# Tuning a nanobody against an archaeal Fe-S oxidoreductase

The target is an Fe-S oxidoreductase, or possibly one domain of it, from unclassified Thermoplasmatales: MNVKIIKSLKKIYISIPSFNCQNCHQCCGPIIWFEPEEILIKDYLIKKKINRIIWTKEEFKHNKMRCPYIINDKCIIYPVRPIVCRLQGNISDLKCKLSTNCKLMSQNELNFIREEFIKLIKQTNGINILYSTYKPEYESVP

The starting binder is a nanobody (VHH): QVQLVESGGGLVQPGRSLRLSCAASGYTFVLFDMAWYRQAPGKQRELVASISFSGFTNYADSVKGRFTISRDNGKNTVYLQMNSLKPEDTAVYYCNVEELGYWGQGTQVTVSS

Predicted starting complex, target first:
């Protein structure tokens, strides 16, 4: 169950090109992720004894909208970062301003990742569950 | 649960324009197709415009040339620019994440003299 989900997610992650991040953190802001990613992130946080961090809107403003997992200019959850953080610099909609000579992902590569990731979200019953570094929107009424 | 929030609706005269926005706080659209649907009283909900994760757009024949769908993944927002509005465009407009089945609560657009 979780082993199969983790294998599938890692297969998706391997298919996203590596990109030489210059650690400027301009794209490292509030993020959300789904249940497949949470399985990996939760396990990592526990094993590394890292506290889960969720900031209010005011806390983000005080910290210049920077991701709370950036500690001493490094992402302390980098090995398990969500898919959106892995797509930075690899697709035209999320180009890195300091981009090197990395080639953008092809349409076929993006289609594969999209199809596999959406399938994985549905398999984990994760459609109705989002995780975030930002305090969730109010869900007081369905 | 994710709540999609539409805004920008209102009462306008024929020939005028409105811009609808759809946002989900903290939610990125980058891998998902987004769409606008509308529903007039007594009618079935119909697709107005869609934009794929890769940027391809599609429009209902009744709005082609007048409406433009766009997305800003950096702001987690999808827009519907509605020009040359007609009384027939009167409806509740809904934002939708196609693959996930997320819907907003809708925003009323009324085109009336």
């Amino acid at each position: 169950m979780n082993v199969k989900i983790i294998k599938s997610l890692k297969k998706i992650y391997i298919s996203i090109p590596s990109f030489n991040c210059q650690n400027c953190h301009q794209c490292c802001g509030p993020i959300i992720w789904f249940e497949p990613e949470e399985i990996l992130i939760k396990d990592y946080l526990i094993k590394k004894k890292i506290n889960r961090i969720i900031w209010t809107k005011e806390e983000f403003k005080h910290n210049k909208m920077r991701c709370p997992y950036i500690i001493n200019d490094k992402c302390i959850i980098y090995p398990v970062r969500p898919i959106v953080c892995r797509l930075q610099g690899n697709i035209s909609d999320l180009k890195c301003k300091l981009s090197t000579n990395c080639k953008l992902m092809s349409q076929n590569e993006l289609n594969f990742i999209r199809e596999e990731f959406i399938k994985l979200i549905k398999q984990t019953n994760g459609i109705n569950i989002l995780y975030s570094t930002y305090k969730p929107e109010y869900e007081s009424v369905p | 649960q994710v709540q999609l929030v539409e805004s920008g609706g209102g009462l306008v005269q024929p020939g005028r324009s409105l811009r609808l926005s759809c946002a989900a706080s903290g939610y990125t659209f980058v891998l998902f197709d987004m769409a606008w649907y509308r529903q007039a009283p007594g009618k079935q909900r119909e697709l107005v415009a869609s934009i794929s994760f890769s940027g391809f757009t599609n429009y209902a024949d009744s709005v082609k040339g007048r409406f433009t769908i766009s997305r800003d993944n950096g702001k987690n927002t999808v827009y519907l620019q509605m020009n040359s509005l007609k009384p027939e465009d009167t409806a509740v407009y809904y934002c939708n994440v196609e693959e996930l089945g997320y819907w907003g609560q809708g925003t009323q657009v009324t085109v009336s003299s």

The site is largely hydrophobic. It includes a target helix running from Gln107 to Lys122, with Arg114 midway, the helical residues Ile83, Val84 and Leu87, and loops around Phe34, Ile91 and Leu130. The starting binder covers it mainly with CDR1, helped by Phe53 in CDR2 and by CDR3. Numbering is sequential along each chain and follows no antibody scheme.

Every structure and binding outcome here is predicted, and none is measured. Each mutant is built from the working design, meaning the best so far, and compared with it.

## 1. D33N

The D33N mutant wins on predicted affinity against the starting design. Binder Asp33 in CDR1 forms a salt bridge with target Arg114, whereas neutral Asn33 only grazes it. Binder Glu99 also pairs with that arginine, so a second buried acid may cost more in desolvation than it returns. D33N enters the working design.

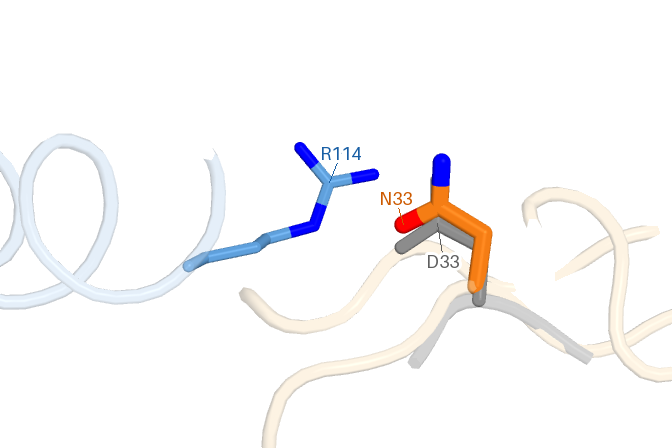
D33N beside target Arg114, with the old side chain gray, the new one orange and target residues blue. Each close-up shows one of several predicted models, with close polar atoms joined by dashes; a bond that most other predictions lack is treated as absent in the text.

## 2. N33Q and S54A

Together, N33Q and S54A greatly weaken the predicted association. Binder Asn33 lies near target Arg114, and Ser54 in CDR2 rests against target Gln107, but the mutant has no reliable pose. Either the longer amide or the lost hydroxyl could be responsible. Both substitutions are dropped.

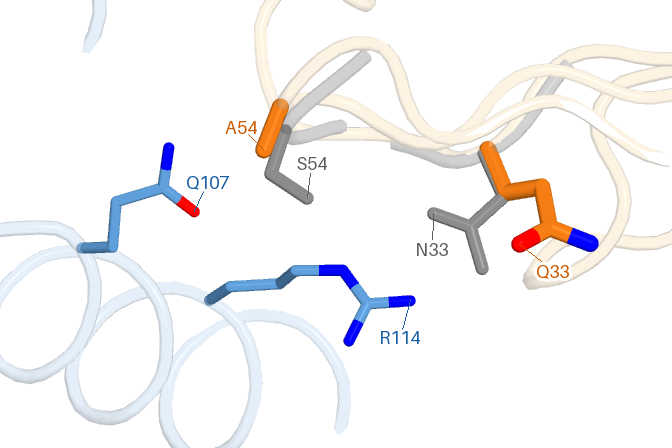
S54A and N33Q laid onto the earlier pose, with target Gln107 and Arg114.

## 3. Y27P

The computed effect of Y27P is roughly neutral. Binder Tyr27 in CDR1 has lost its starting contacts with target Ile32, Phe34 and Leu130 in the working design, so removing it probably costs little. Pro27 meets target Val84 without a clear gain and is not kept.

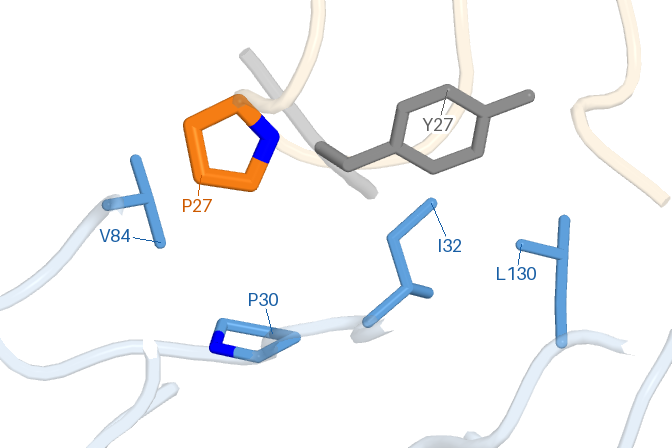
Y27P with target Pro30, Ile32, Val84 and Leu130.

## 4. E99D

With E99D in place, the binder is predicted to about match the working design. Like Glu99, the shorter Asp99 in CDR3 pairs with target Arg114 and leans on target Ile118. It adds a backbone hydrogen bond to target Lys122, while binder Tyr102 stops packing against target Ile127. Either acid seems to serve, and Glu99 stays.

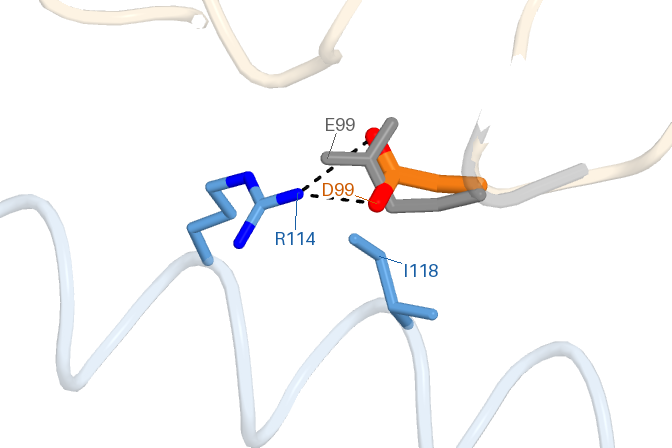
E99D with target Arg114 and Ile118.

## 5. V30F and N33D

The mutant carrying V30F and N33D is the weaker binder in the model. Binder Phe30 keeps valine's contacts with target Ile91 and Leu94 and adds Leu87, while Asp33 restores the salt bridge to target Arg114. However, the pose shifts and binder Leu31 loses target Leu87. Undoing D33N may explain the loss, so this says little about Phe30 alone. Neither is kept.

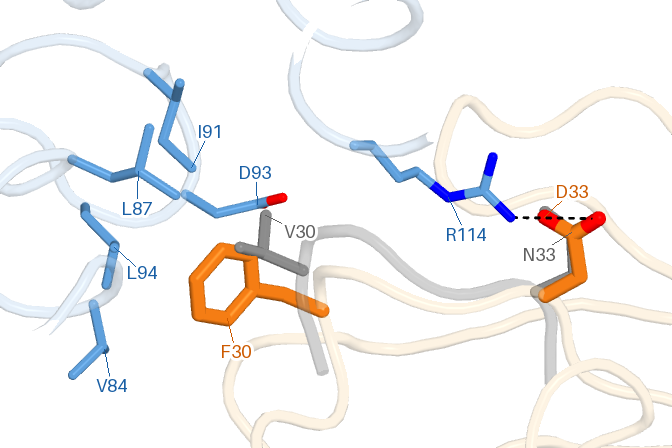
V30F and N33D with target Val84, Leu87, Ile91, Asp93, Leu94 and Arg114.

## 6. Y27F

Y27F roughly ties with the working design on predicted affinity. Without the hydroxyl, the previously unengaged ring settles against target Ile32 and Phe34. That chemistry suits a nonpolar patch, and the contacts do not explain why it brings no gain. Tyr27 stays.

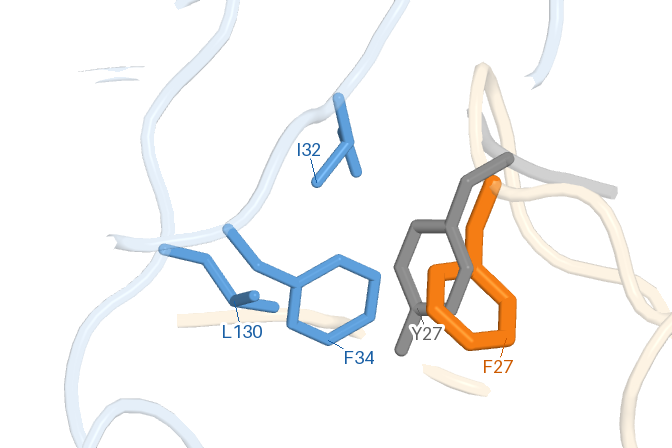
Y27F with target Ile32, Phe34 and Leu130.

## 7. E99K

E99K sharply weakens the modelled association. Binder Glu99 pairs with target Arg114 and touches Ile118, but with lysine there is no trustworthy pose. The likely cause is trading that salt bridge for a positive charge near target Arg114 and Lys122, which fits aspartate being tolerated. The mutant is discarded.

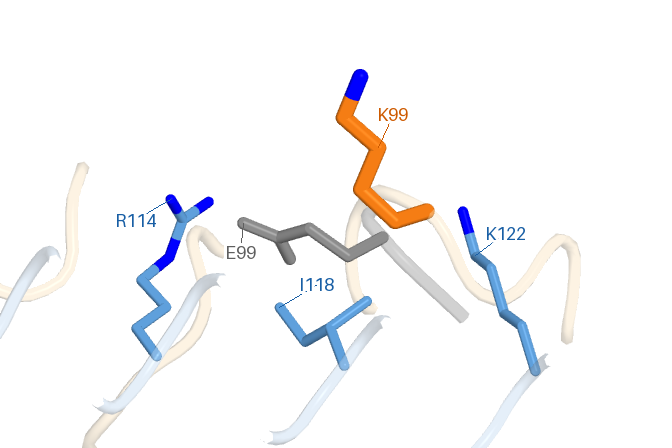
E99K laid onto the earlier pose, with target Arg114, Ile118 and Lys122.

## 8. N33K and S54Y

The predicted effect of N33K with S54Y is a large reduction in binding, and no dependable pose emerges. Binder Lys33 would put a positive charge near target Arg114, and Tyr54 would put a bulky ring where serine meets target Gln107. Repulsion and crowding are both plausible and cannot be separated. Neither substitution is kept.

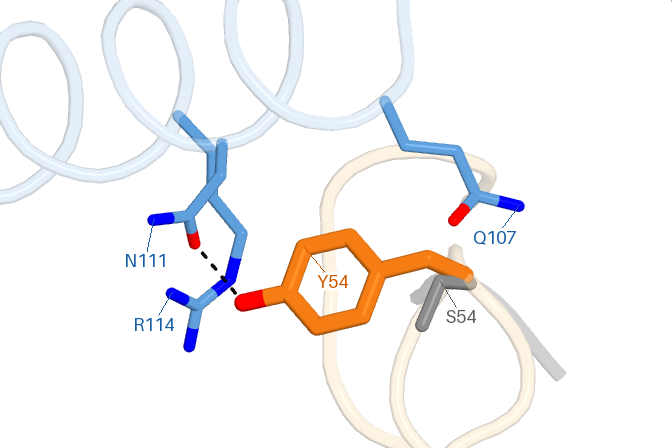
S54Y with target Gln107, Asn111 and Arg114.

## 9. L31F

With L31F, the binder is expected to underperform the working design. Binder Leu31 in CDR1 nestles among target Ile83, Leu87, Leu110 and Arg114, and its backbone hydrogen-bonds to that arginine. The mutant's placement is uncertain, perhaps because a rigid ring fits this pocket poorly. Leu31 stays.

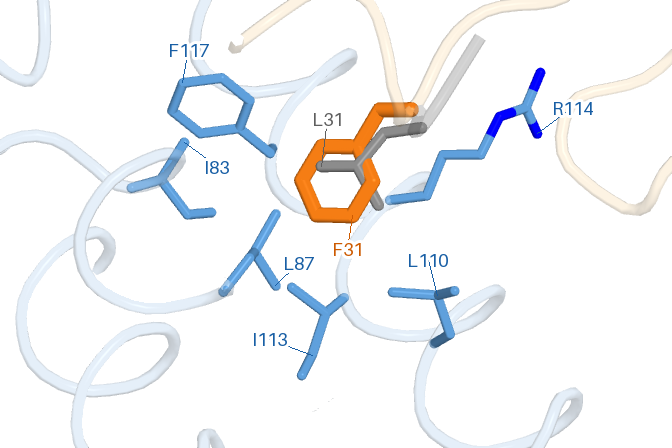
L31F with target Ile83, Leu87, Leu110, Ile113, Arg114 and Phe117.

## 10. Y27Q

The Y27Q mutant is computed to be about as strong a binder as the working design. Binder Tyr27 has no lasting contact, and Gln27 merely brushes target Cys27, Pro30, Val84 and Gln88. Position 27 seems to contribute little in this pose, so the substitution is left out.

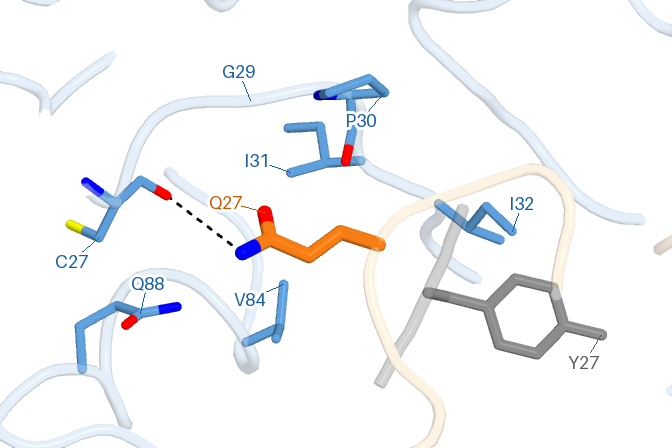
Y27Q with target Cys27, Gly29, Pro30, Ile31, Ile32, Val84 and Gln88.

## 11. F53S

F53S loses on predicted affinity. Binder Phe53 lies across target Leu110, Asn111 and Arg114, while the serine mutant cannot be placed with confidence. A small polar side chain presumably leaves that helix face uncovered. Phe53 is retained.

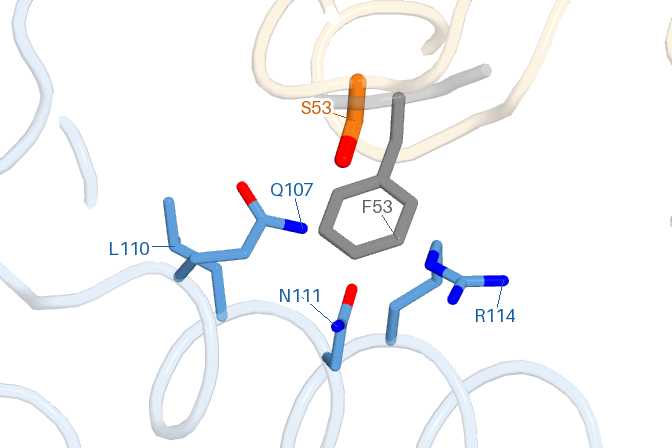
F53S with target Gln107, Leu110, Asn111 and Arg114.

## 12. G26L, Y27P and E99D

Combining G26L, Y27P and E99D greatly strengthens the predicted association. The pose shifts, and binder Pro27 packs against target Ile32, Trp33, Phe34 and Leu130, where Tyr27 had no firm hold. Binder Gly26 only skimmed target Pro30, Ile31 and Ile32, and Leu26 lightly touches target Phe34. Binder Thr28 gains target Ile83.

Binder Asp99 keeps its hold on target Arg114 and Ile118 and adds the backbone hydrogen bond to Lys122, though binder Tyr102 loses its hydrogen bond to target Ile127. Y27P and E99D were each neutral alone, which suggests that the gain comes from Leu26 or from the combination, perhaps by reshaping CDR1. All three enter the working design.

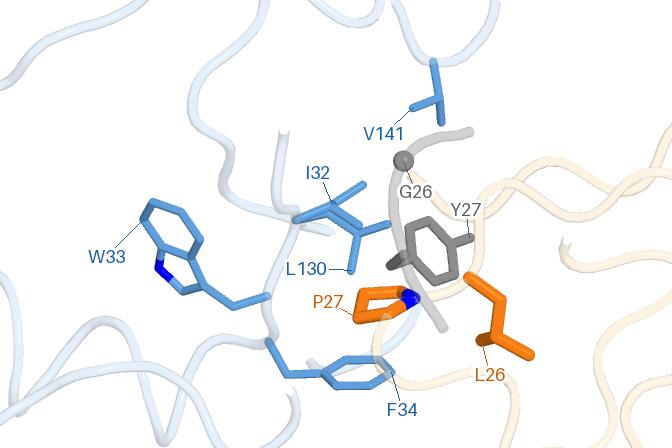
Y27P and G26L with target Ile32, Trp33, Phe34, Leu130 and Val141.

## 13. F53Q

The effect of F53Q is a reduction in predicted binding. Binder Gln53 hydrogen-bonds to target Gln107 and still meets Arg114, but gives up the ring's contacts with Leu110 and Asn111. Binder Leu31 also loses target Leu110. As with serine, a polar group seems a poor substitute for broad packing, and Phe53 stays.

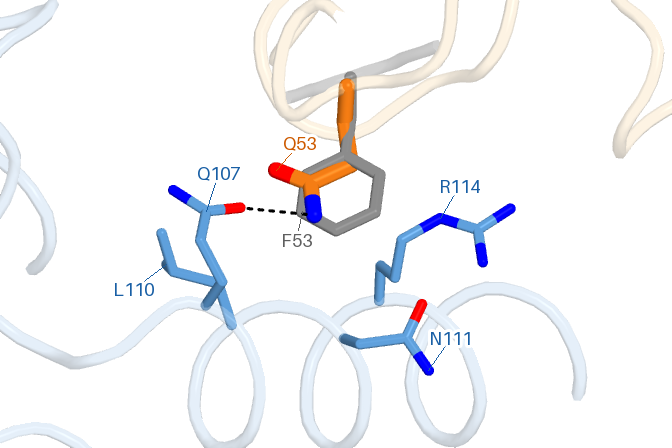
F53Q with target Gln107, Leu110, Asn111 and Arg114.

## 14. L31Y and F56H

With L31Y and F56H, the binder is predicted to fall far short of the working design, and no convincing pose is found. Binder Leu31 sits against target Leu87, Leu110 and Arg114, whereas Phe56 in CDR2 has no consistent contact. Given L31F, a ring at position 31 is the likelier cause, although His56 may contribute. Both are dropped.

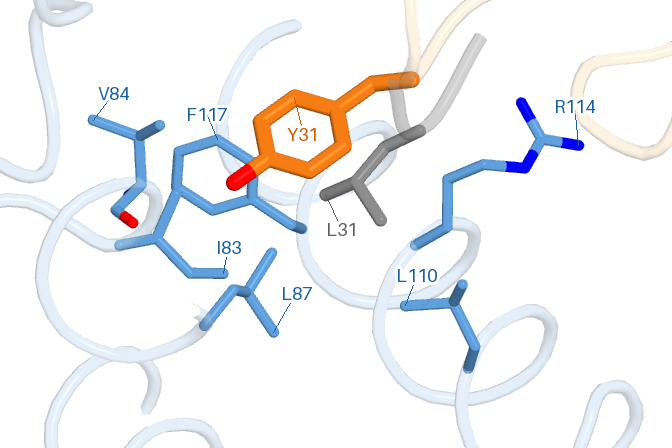
L31Y with target Ile83, Val84, Leu87, Leu110, Arg114 and Phe117.

## 15. V30F and L100F

The mutant with V30F and L100F is the stronger binder by prediction. Binder Val30 reaches target Ile91 and Asp93, and Phe30 adds Val84, Leu87 and Leu94. In CDR3, Leu100 meets only target Ile127, and Phe100 adds Ile118, Ile121 and Lys122. Binder Leu26 also gains target Ile127, while binder Thr28, Leu31 and Phe32 lose target Ile83, Leu87 and Ile121, respectively.

The larger rings probably fill these mostly hydrophobic surfaces better, though neither is tested alone. Both join the working design.

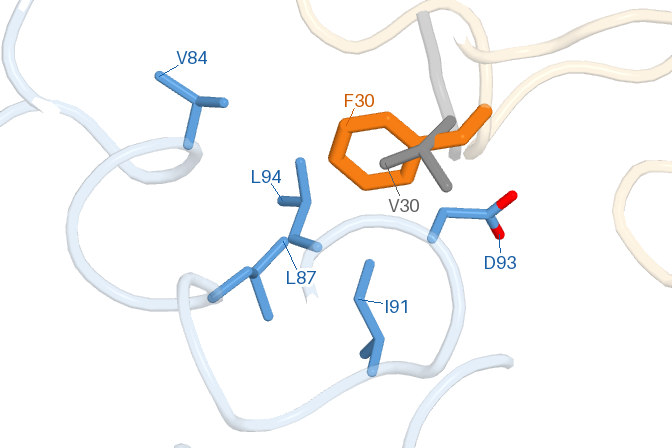
V30F with target Val84, Leu87, Ile91, Asp93 and Leu94.

## 16. L26G

L26G loses heavily on predicted affinity. Binder Leu26 packs against target Phe34 and Ile127, while glycine hardly reaches target Leu130. Binder Thr28 loses target Val84, and a new backbone hydrogen bond between binder Val2 and target Ile127 does not compensate. This reversion isolates Leu26 as important, probably through its packing and by limiting loop flexibility. It stays.

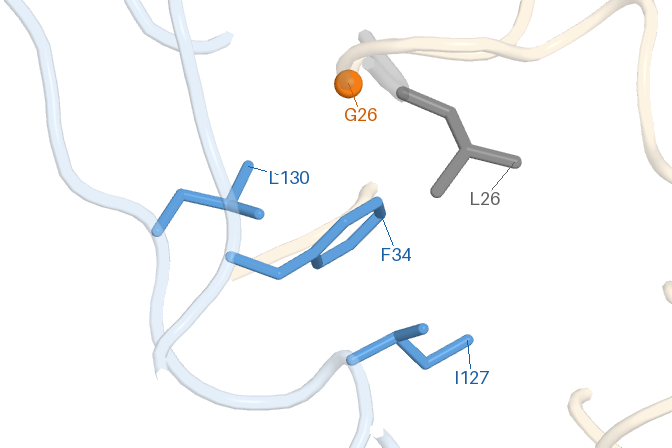
L26G with target Phe34, Ile127 and Leu130.

## 17. S52T

S52T leaves the predicted association essentially unchanged. Neither serine nor threonine at this CDR2 position makes a persistent target contact, so the extra methyl group seems to have nothing to engage. Ser52 stays.

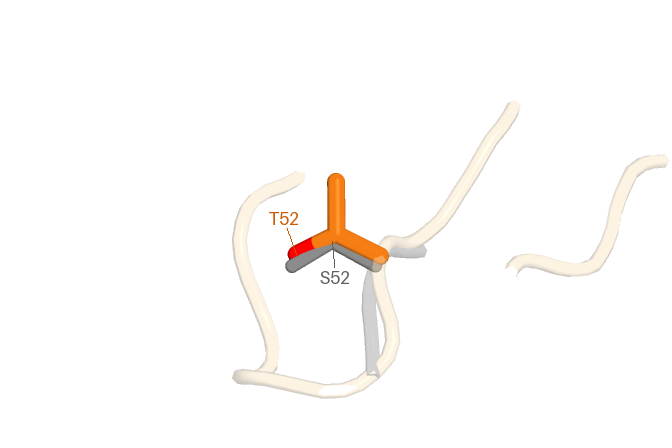
S52T, with no target residue near enough to draw.

## What the predictions favor

The best design overall comes from mutant 15 and carries G26L, Y27P, V30F, D33N, E99D and L100F. It is predicted to bind far better than the start, with a confidently modelled interface.

Its sequence is: QVQLVESGGGLVQPGRSLRLSCAASLPTFFLFNMAWYRQAPGKQRELVASISFSGFTNYADSVKGRFTISRDNGKNTVYLQMNSLKPEDTAVYYCNVEDFGYWGQGTQVTVSS

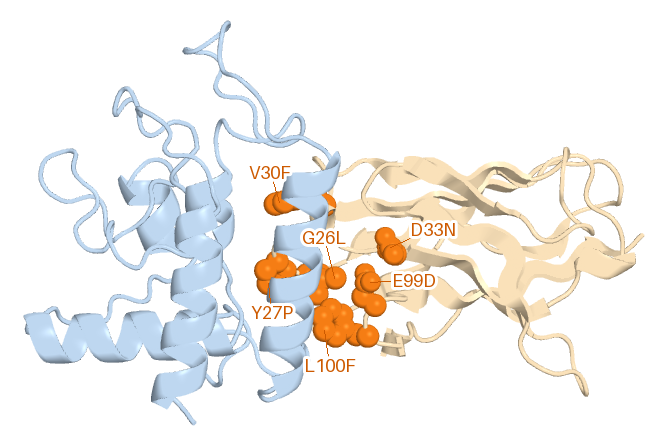
The final complex, with the target pale blue, the binder pale orange and side chains that differ from the start as orange spheres.

The predictions favor broad hydrophobic coverage. Binder Leu26 and Pro27 cover the patch around target Phe34, with the firmest evidence for Leu26. Binder Phe30 and Phe100, favored as a pair, cover the surfaces around target Leu87 and Ile121. Against target Leu110 and Arg114, the models prefer leucine at binder position 31 and phenylalanine at 53. Near Arg114, they favor an acid at binder position 99, either aspartate or glutamate, with neutral asparagine at 33.

They argue against glycine at binder position 26, aromatic rings at 31, serine or glutamine at 53, and lysine at 99. Larger residues at 33 and changes at 54 also look risky, though these are only tested together.